# A three-sided grip on a terminase small subunit

## The surface being covered

The binder covers a largely helical surface that mixes greasy patches, built from leucine, isoleucine and tryptophan, with a generous scatter of arginines and lysines. It belongs to the terminase small subunit from Nitrosomonas, possibly only one domain of it. Small terminase subunits help viruses recognise their own DNA for packaging.

Target: MNKHKRGHWESSNKLQLTQKQEAFALGIVWGLNLSDAYRRAGYRGGCSKTINEAASRLYKNSKVIARIEELRRPIVERTQITLERHLEILEEIRDKAVEKSKYGIAINAHIALGRALGFY

The binder is an 85-residue minibinder that uses three of its helices, 1, 2 and 4, for contact.

Starting design: MKLNISEEEKDILLEVLYSQNKEAIKRKATEEEALEGVMKVISSVSGAGIDAEALLRELRREAEEEGAQNYVDVLDVVIDVLAGQ

The predicted pose of the binder on its target:
Amino acid sequence: MNKHKRGHWESSNKLQLTQKQEAFALGIVWGLNLSDAYRRAGYRGGCSKTINEAASRLYKNSKVIARIEELRRPIVERTQITLERHLEILEEIRDKAVEKSKYGIAINAHIALGRALGFY
Amino acid sequence: MKLNISEEEKDILLEVLYSQNKEAIKRKATEEEALEGVMKVISSVSGAGIDAEALLRELRREAEEEGAQNYVDVLDVVIDVLAGQ
């Protein structure tokens, strides 16, 4: 069973979103602010206020919201490192920071470790 | 396990991560904020086959140019950890 057609979304769903709407949704998923996602998607710009209002309106479009949630699910599921790996990196950062006499960084890494373990 | 994402998705991810940290660099973020921003890079890219160390070295150059010492200090520690030093 080949999954190439997962990268090619079904025609009816593709026709429900324009290429610009799709690009906007993707920008939002990766964390661009509304205005930057709007511009990157290729919408024409006016002044900053007009772009902000248009981007906010587009963000509230029900088809765009649905696409954002659809795109987020596999990314969230596949980009997170394991908790164990996350802790290992923080421990190494803490120890390296102590070695470099960067005690503020070491304290911040130690606090992040405690939060990840649920002590706070 | 690697994230299987398109090249467009990788480009947007890199742009977002770089832009967020560059903004924090320009406002001279605290050490805590800098560590948070740098850890977000690491956690966001580790499954995607993206070289976190390369991105962090670019951010270090930017932070040094901006005089954002908190970011420089955090990046020096983290880059050494990632490079195994």

Structures and outcomes alike are computed predictions of interface quality; no experiment stands behind them.

At the outset, helix 1 lays Ile12 and Leu13 against the target's Trp30, while Glu15 pairs with Arg40. Helix 2 sets Leu35 against Ile93, Asn108 and Ala109. Helix 4 places Val77, Val78 and Val81 along Ile93 and Lys96, with Asp73 and Asp80 pairing with Lys102 and Lys100.

## Helices 2 and 4 against the target's later helices

The first mutation is Glu31 to Tyr, in helix 2. When it is introduced, the complex with the target is predicted to be weaker, and the starting design stays the working design. Glu31 rests against the target's Gly104 and Ile105, and Tyr31 touches the same pair. A new backbone hydrogen bond joins binder Gly47 to target Thr79. The listed contacts don't explain the loss.

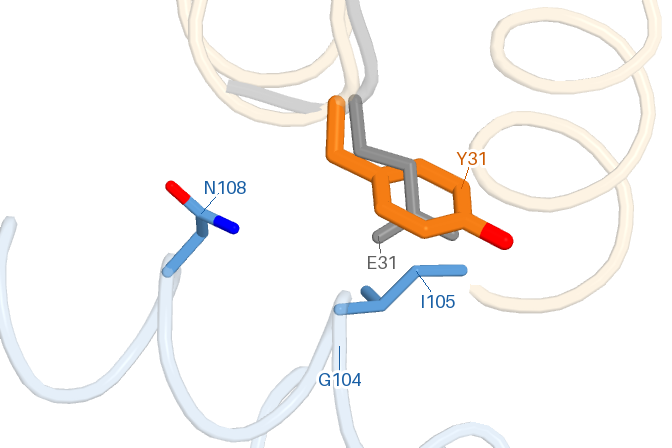
Glu31 to Tyr, with the old side chain in gray, the new one in orange and target residues Gly104, Ile105 and Asn108 in blue. Throughout, dashed lines are the polar contacts of just the one model drawn; a bond that most other predictions lack is treated as absent in the text.

The next mutant combines Glu32 to Tyr and Ser46 to Val in helix 2 with Val81 to Tyr in helix 4. Effect on predicted affinity: beneficial, and all three are carried forward. Tyr32 gives up Glu32's salt bridge with Arg115 but hydrogen-bonds to that arginine and reaches Ile111 and Ala112. Val46 settles on Ile81, which Ser46 only grazed. Tyr81 adds Ile89 and a hydrogen bond to Glu92. Broader greasy and aromatic contact may be the reason, though the three can't be separated.

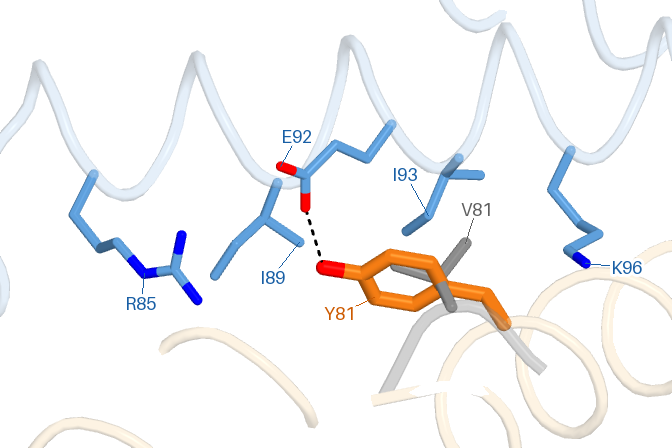
Val81 to Tyr, shown with target residues Arg85, Ile89, Glu92, Ile93 and Lys96.

Tyr81 to His comes next, and by prediction it is likely a wash; the working design keeps Tyr81. His81 retains the hydrogen bond to Glu92 and the contact with Ile93 and Lys96, losing only Ile89. Histidine is also aromatic and polar, which probably lets it stand in for tyrosine here.

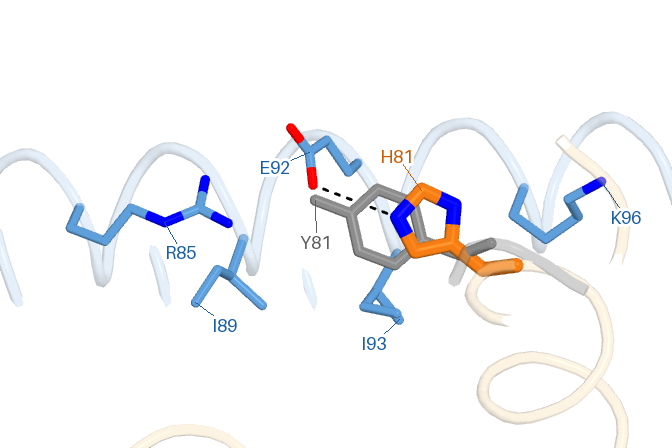
Tyr81 to His, shown with target residues Arg85, Ile89, Glu92, Ile93 and Lys96.

In helix 2, Leu35 to Gly is tried alone. Were the binder to take it on, the predicted result would be a large loss of binding, so Leu35 stays. Leu35 sits on the target's Asn108 and Ala109; the model can't place the glycine mutant reliably. Glycine has no side chain to fill that space, the likely source of the damage.

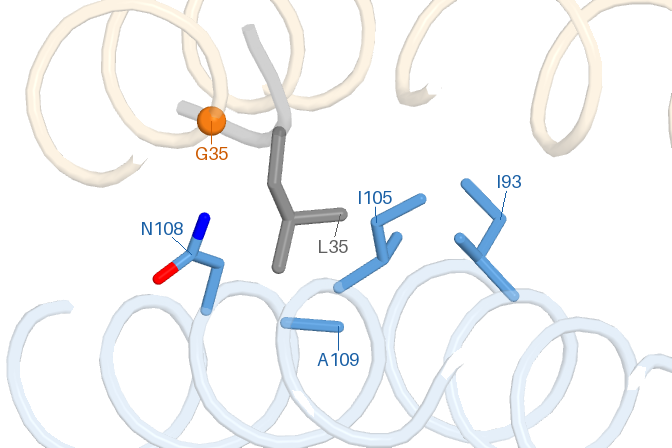
Leu35 to Gly, shown with target residues Ile93, Ile105, Asn108 and Ala109.

## The N-terminus and helix 1 around Trp30

Met1 to Val alters the first residue of the chain. Its predicted effect is neutral for binding, and the working design is unchanged. Met1 only skims the target's Glu77, and Val1 has no lasting contact at all. With so little at stake, little change is expected.

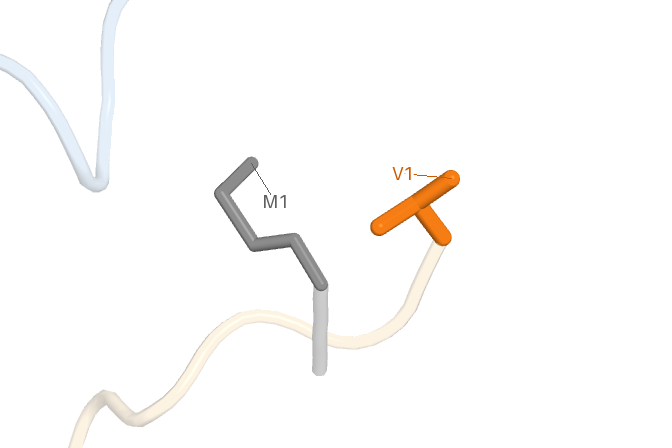
Met1 to Val, with the old binder laid onto the new pose and no target residue close enough to be drawn.

Further along, in helix 1, Val16 becomes Ala. When this mutation is introduced, the complex with the target is predicted to be tighter, and Ala16 joins the working design. Both side chains lie against the target's Gly31 and Leu32. Ile12 loses touch with Gly27, but the side chain of Gln20 gains a hydrogen bond to the backbone of Gly31. The smaller alanine may allow a closer fit here.

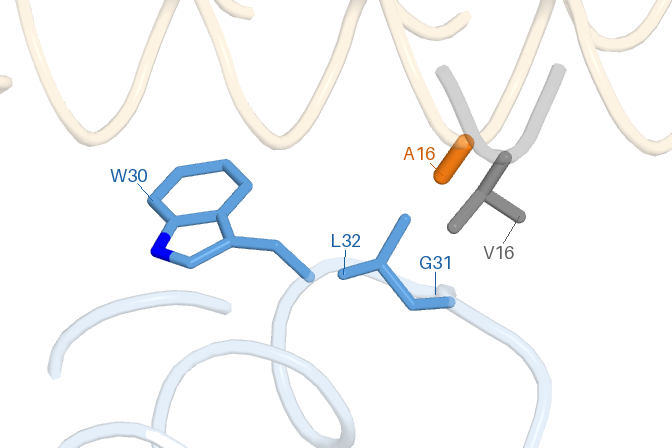
Val16 to Ala, shown with target residues Trp30, Gly31 and Leu32.

Another mutant joins Glu9 to Arg in helix 1 with Val74 to Ala and Asp76 to Glu in helix 4. Effect on predicted affinity: strongly detrimental, and none is kept. Glu9 touches Trp30 and forms a salt bridge with Arg78; Arg9 instead sits near Arg67 and Arg78. Ala74 mostly loses Ile105, while Glu76 gains a salt bridge with Lys102. Repulsion between like charges at position 9 is a plausible contributor, but the mutant doesn't isolate it.

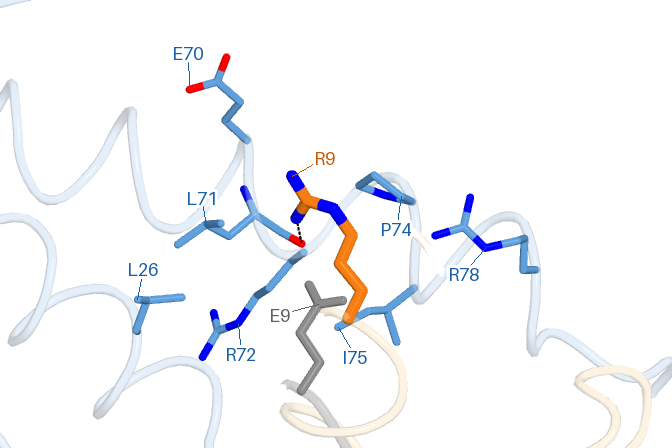
Glu9 to Arg, shown with target residues Leu26, Glu70, Leu71, Arg72, Pro74, Ile75 and Arg78.

The following mutant carries Glu15 to Trp in helix 1, plus Ile42 to His and Val46 to Thr in helix 2. Together they are likely a severe setback, by prediction, and the working design stands. Trp15 still lies against Leu32 and Arg40 but can't keep Glu15's salt bridge with Arg40. His42 still meets Ile89, whereas Thr46 loses Ile81. The missing charge pair may matter, with the blame shared among three changes.

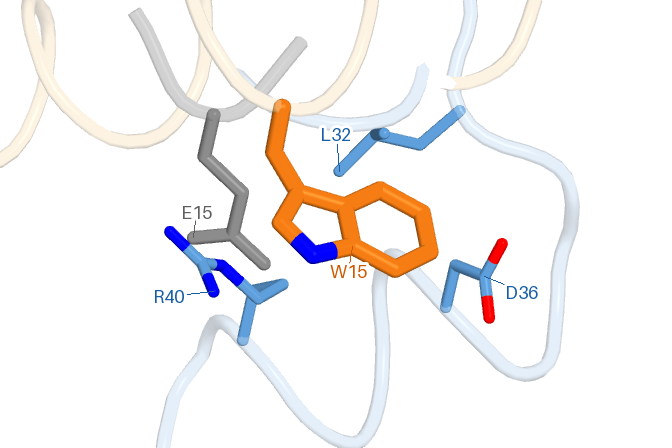
Glu15 to Trp, shown with target residues Leu32, Asp36 and Arg40.

Glu9 to Trp tests position 9 by itself. Were the binder to take on this mutation, the predicted result would be a loss of binding, and Glu9 remains. Trp9 keeps contact with the target's Trp30 but gives up the salt bridge with Arg78. The backbone hydrogen bond from Asn4 to Arg78 goes too. Losing the negative charge beside an arginine is the likeliest reason.

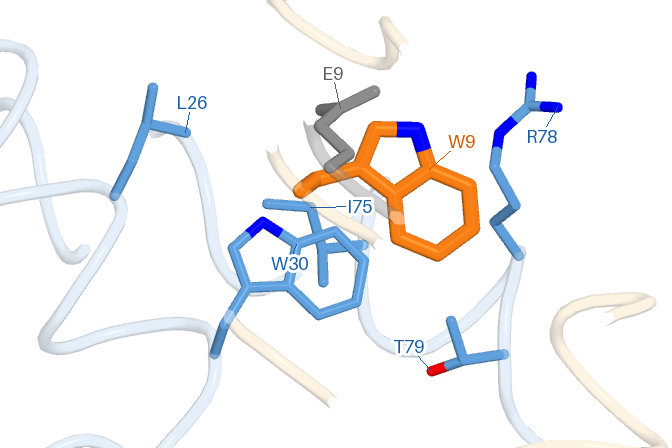
Glu9 to Trp, shown with target residues Leu26, Trp30, Ile75, Arg78 and Thr79.

## Helix 2 and its neighbours

Three neighbours on helix 2 now change at once: Glu31 to Pro, Tyr32 to Glu and Leu35 to Lys. The predicted effect is markedly unfavorable for binding, and all three are dropped. In the working design, Glu31 hydrogen-bonds to Asn108 and the backbone of Ile105, Tyr32 covers Ile111 and Ala112, and Leu35 sits on Ala109. The model finds no dependable placement for the replacements. Proline tends to break helices, which may contribute, but the effects can't be divided.

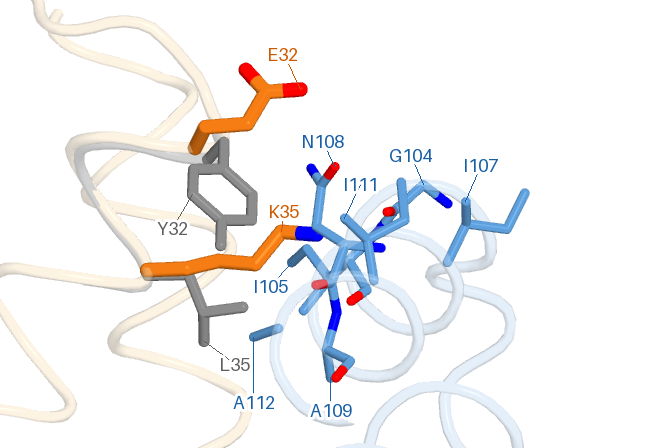
Tyr32 to Glu and Leu35 to Lys, laid onto the earlier design's pose, with target residues Gly104, Ile105, Ile107, Asn108, Ala109, Ile111 and Ala112.

The next mutant spans the grip: Asn4 to Phe in the leading loop, Glu15 to Arg in helix 1 and Val46 to Arg in helix 2. When these are introduced, the complex with the target is predicted to be weaker, and the working design is kept. Phe4 loses the backbone hydrogen bond to Arg78. Arg15 swaps the salt bridge with Arg40 for contact with Gly31, and Arg46 leaves Ile81 to sit near Arg85. Adding positive charge to an arginine-rich surface probably hurts, though no single change can be blamed.

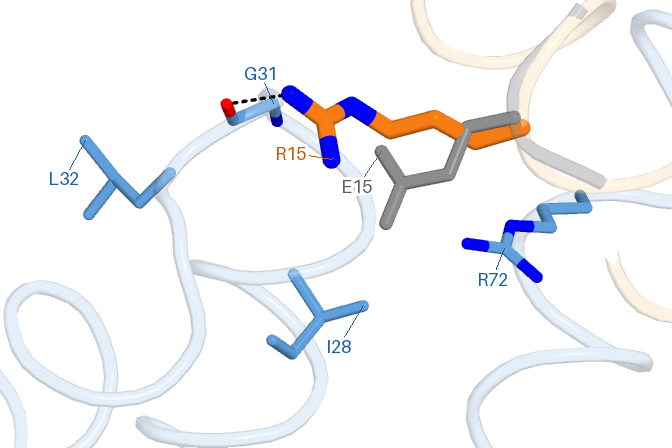
Glu15 to Arg, with the old binder laid onto the new pose and target residues Ile28, Gly31, Leu32 and Arg72.

Ser43 to Asp, in helix 2, is a single change. Effect on predicted affinity: beneficial, and Asp43 enters the working design. Ser43 already touches the target's Ile81 and hydrogen-bonds to His86; Asp43 keeps both and rests more fully against His86. A negative charge probably suits histidine, which can carry a positive one.

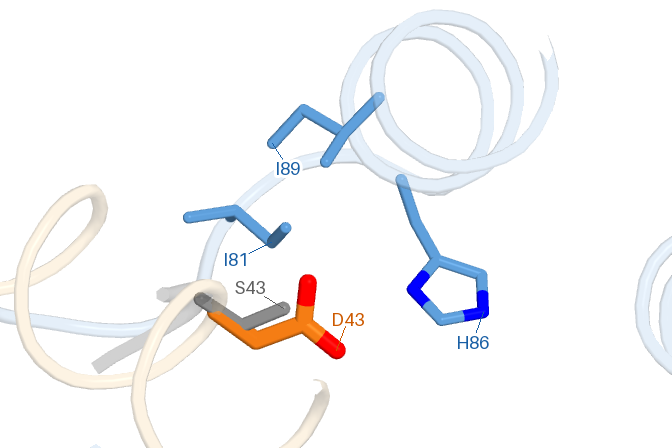
Ser43 to Asp, shown with target residues Ile81, His86 and Ile89.

A further mutant pairs Glu9 to Asp and Ile12 to Thr in helix 1 with Gln85 to Leu at the C-terminus. It is likely a major setback, by prediction, and is set aside. Asp9 loses both Trp30 and Arg78, and Thr12 only brushes Leu26, where Ile12 also covers Trp30, Leu32 and Arg40. Residue 85 has little contact either way. The whole pose shifts, perhaps because the shorter side chains reach less of the target, but the share of each is unknown.

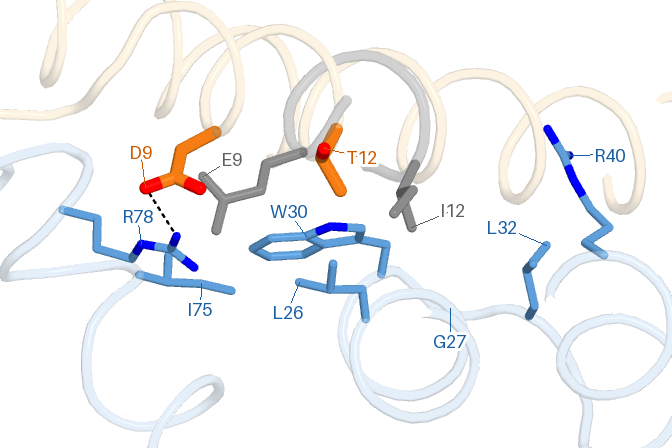
Ile12 to Thr and Glu9 to Asp, shown with target residues Leu26, Gly27, Trp30, Leu32, Arg40, Ile75 and Arg78.

## The edges and core of the grip

Ala48 to His falls near the end of helix 2. Were the binder to take it on, the predicted result would be a large loss of binding, and Ala48 is retained. Ala48 only grazes the target's Thr79, and His48 only grazes Trp30. These faint contacts don't explain so large an effect.

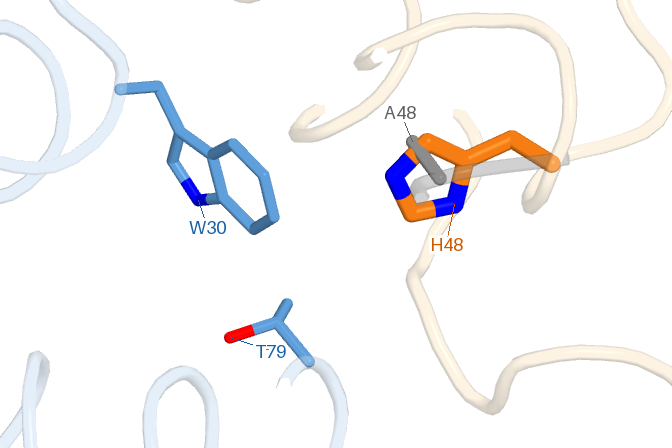
Ala48 to His, shown with target residues Trp30 and Thr79.

In helix 1, Leu13 is replaced by Arg. The predicted effect is heavily unfavorable for binding, and Leu13 stays. Leu13 lies against the target's Trp30; the arginine mutant can't be placed with confidence. A charged side chain is probably a poor substitute for a greasy one here.

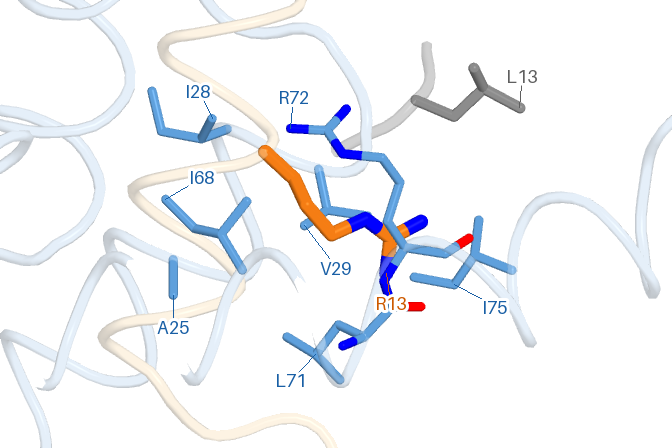
Leu13 to Arg, laid onto the earlier design's pose, with target residues Ala25, Ile28, Val29, Ile68, Leu71, Arg72 and Ile75.

Another triple mutant contains Ile12 to Lys in helix 1, Glu64 to Lys in helix 3 and Tyr81 to Ile in helix 4. When these are introduced, the complex with the target is predicted to be far weaker, and none is adopted. Lys12 loses Leu26, Trp30 and Leu32, and hardly meets Arg40. Residue 64 touches nothing before or after. Ile81 keeps its packing but loses the hydrogen bond to Glu92. The pose shifts; a charge in Ile12's greasy site may contribute, but isn't isolated.

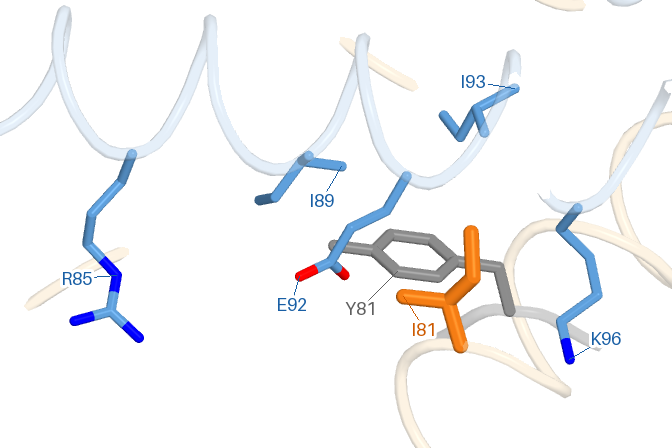
Tyr81 to Ile, shown with target residues Arg85, Ile89, Glu92, Ile93 and Lys96.

Asp43 to Gly returns to helix 2. Effect on predicted affinity: strongly detrimental, and Asp43 is kept. Gly43 loses His86 entirely and only skims Ile81, while Ser19's hydrogen bond to Asp36 disappears as well. The likely reason is that glycine has no side chain with which to hold His86.

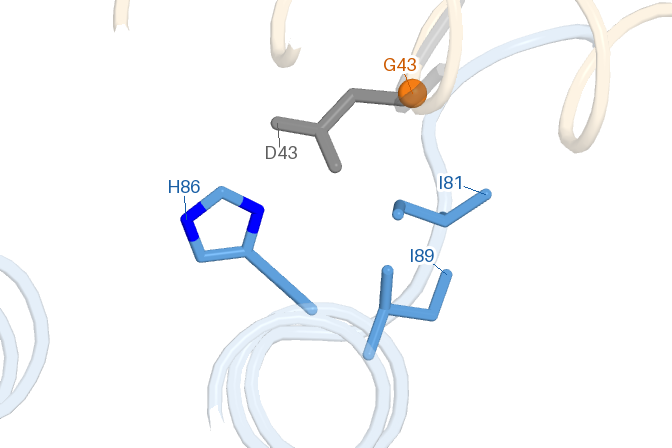
Asp43 to Gly, shown with target residues Ile81, His86 and Ile89.

The overall best is therefore the working design with Tyr32, Val46, Tyr81, Ala16 and Asp43, predicted to bind far better than the starting design.

Final design: MKLNISEEEKDILLEALYSQNKEAIKRKATEYEALEGVMKVIDSVVGAGIDAEALLRELRREAEEEGAQNYVDVLDVVIDYLAGQ

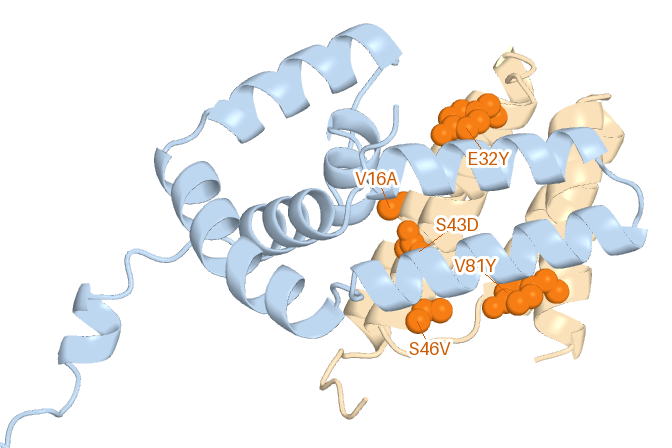
The whole final complex, with the target in pale blue, the binder in pale orange and side chains that differ from the start as orange spheres.

## What this target wants from a binder

The predictions favor greasy side chains at the centre of the grip. Leu13 against Trp30 and Leu35 against Asn108 and Ala109 have the clearest support, since single changes there are costly. Ile12 appears to play a similar role, though both of its replacements came in company. Position 16 favors small alanine.

Around that core, acids suit the target's basic residues. Glu9 opposite Arg78 is supported by a single mutation, and its other replacements fare badly in combinations. Glu15 opposite Arg40 looks useful on combined evidence only. At position 43, a side chain that can hold His86 matters: aspartate is favored over serine, and glycine is poor.

On helix 2, Glu31 is better kept than changed to tyrosine. Tyr32 and Val46 arrived in a favorable group, so their separate worth is unproven. Position 81 accepts tyrosine or histidine about equally; isoleucine was tried only in a poor combination. Ala48 is best left alone, for reasons the contacts don't reveal, while Met1 has freedom to vary.

What to avoid, on these predictions, is glycine at contact positions 35 and 43, arginine at position 13 and, more tentatively, added positive charge facing the target's arginines.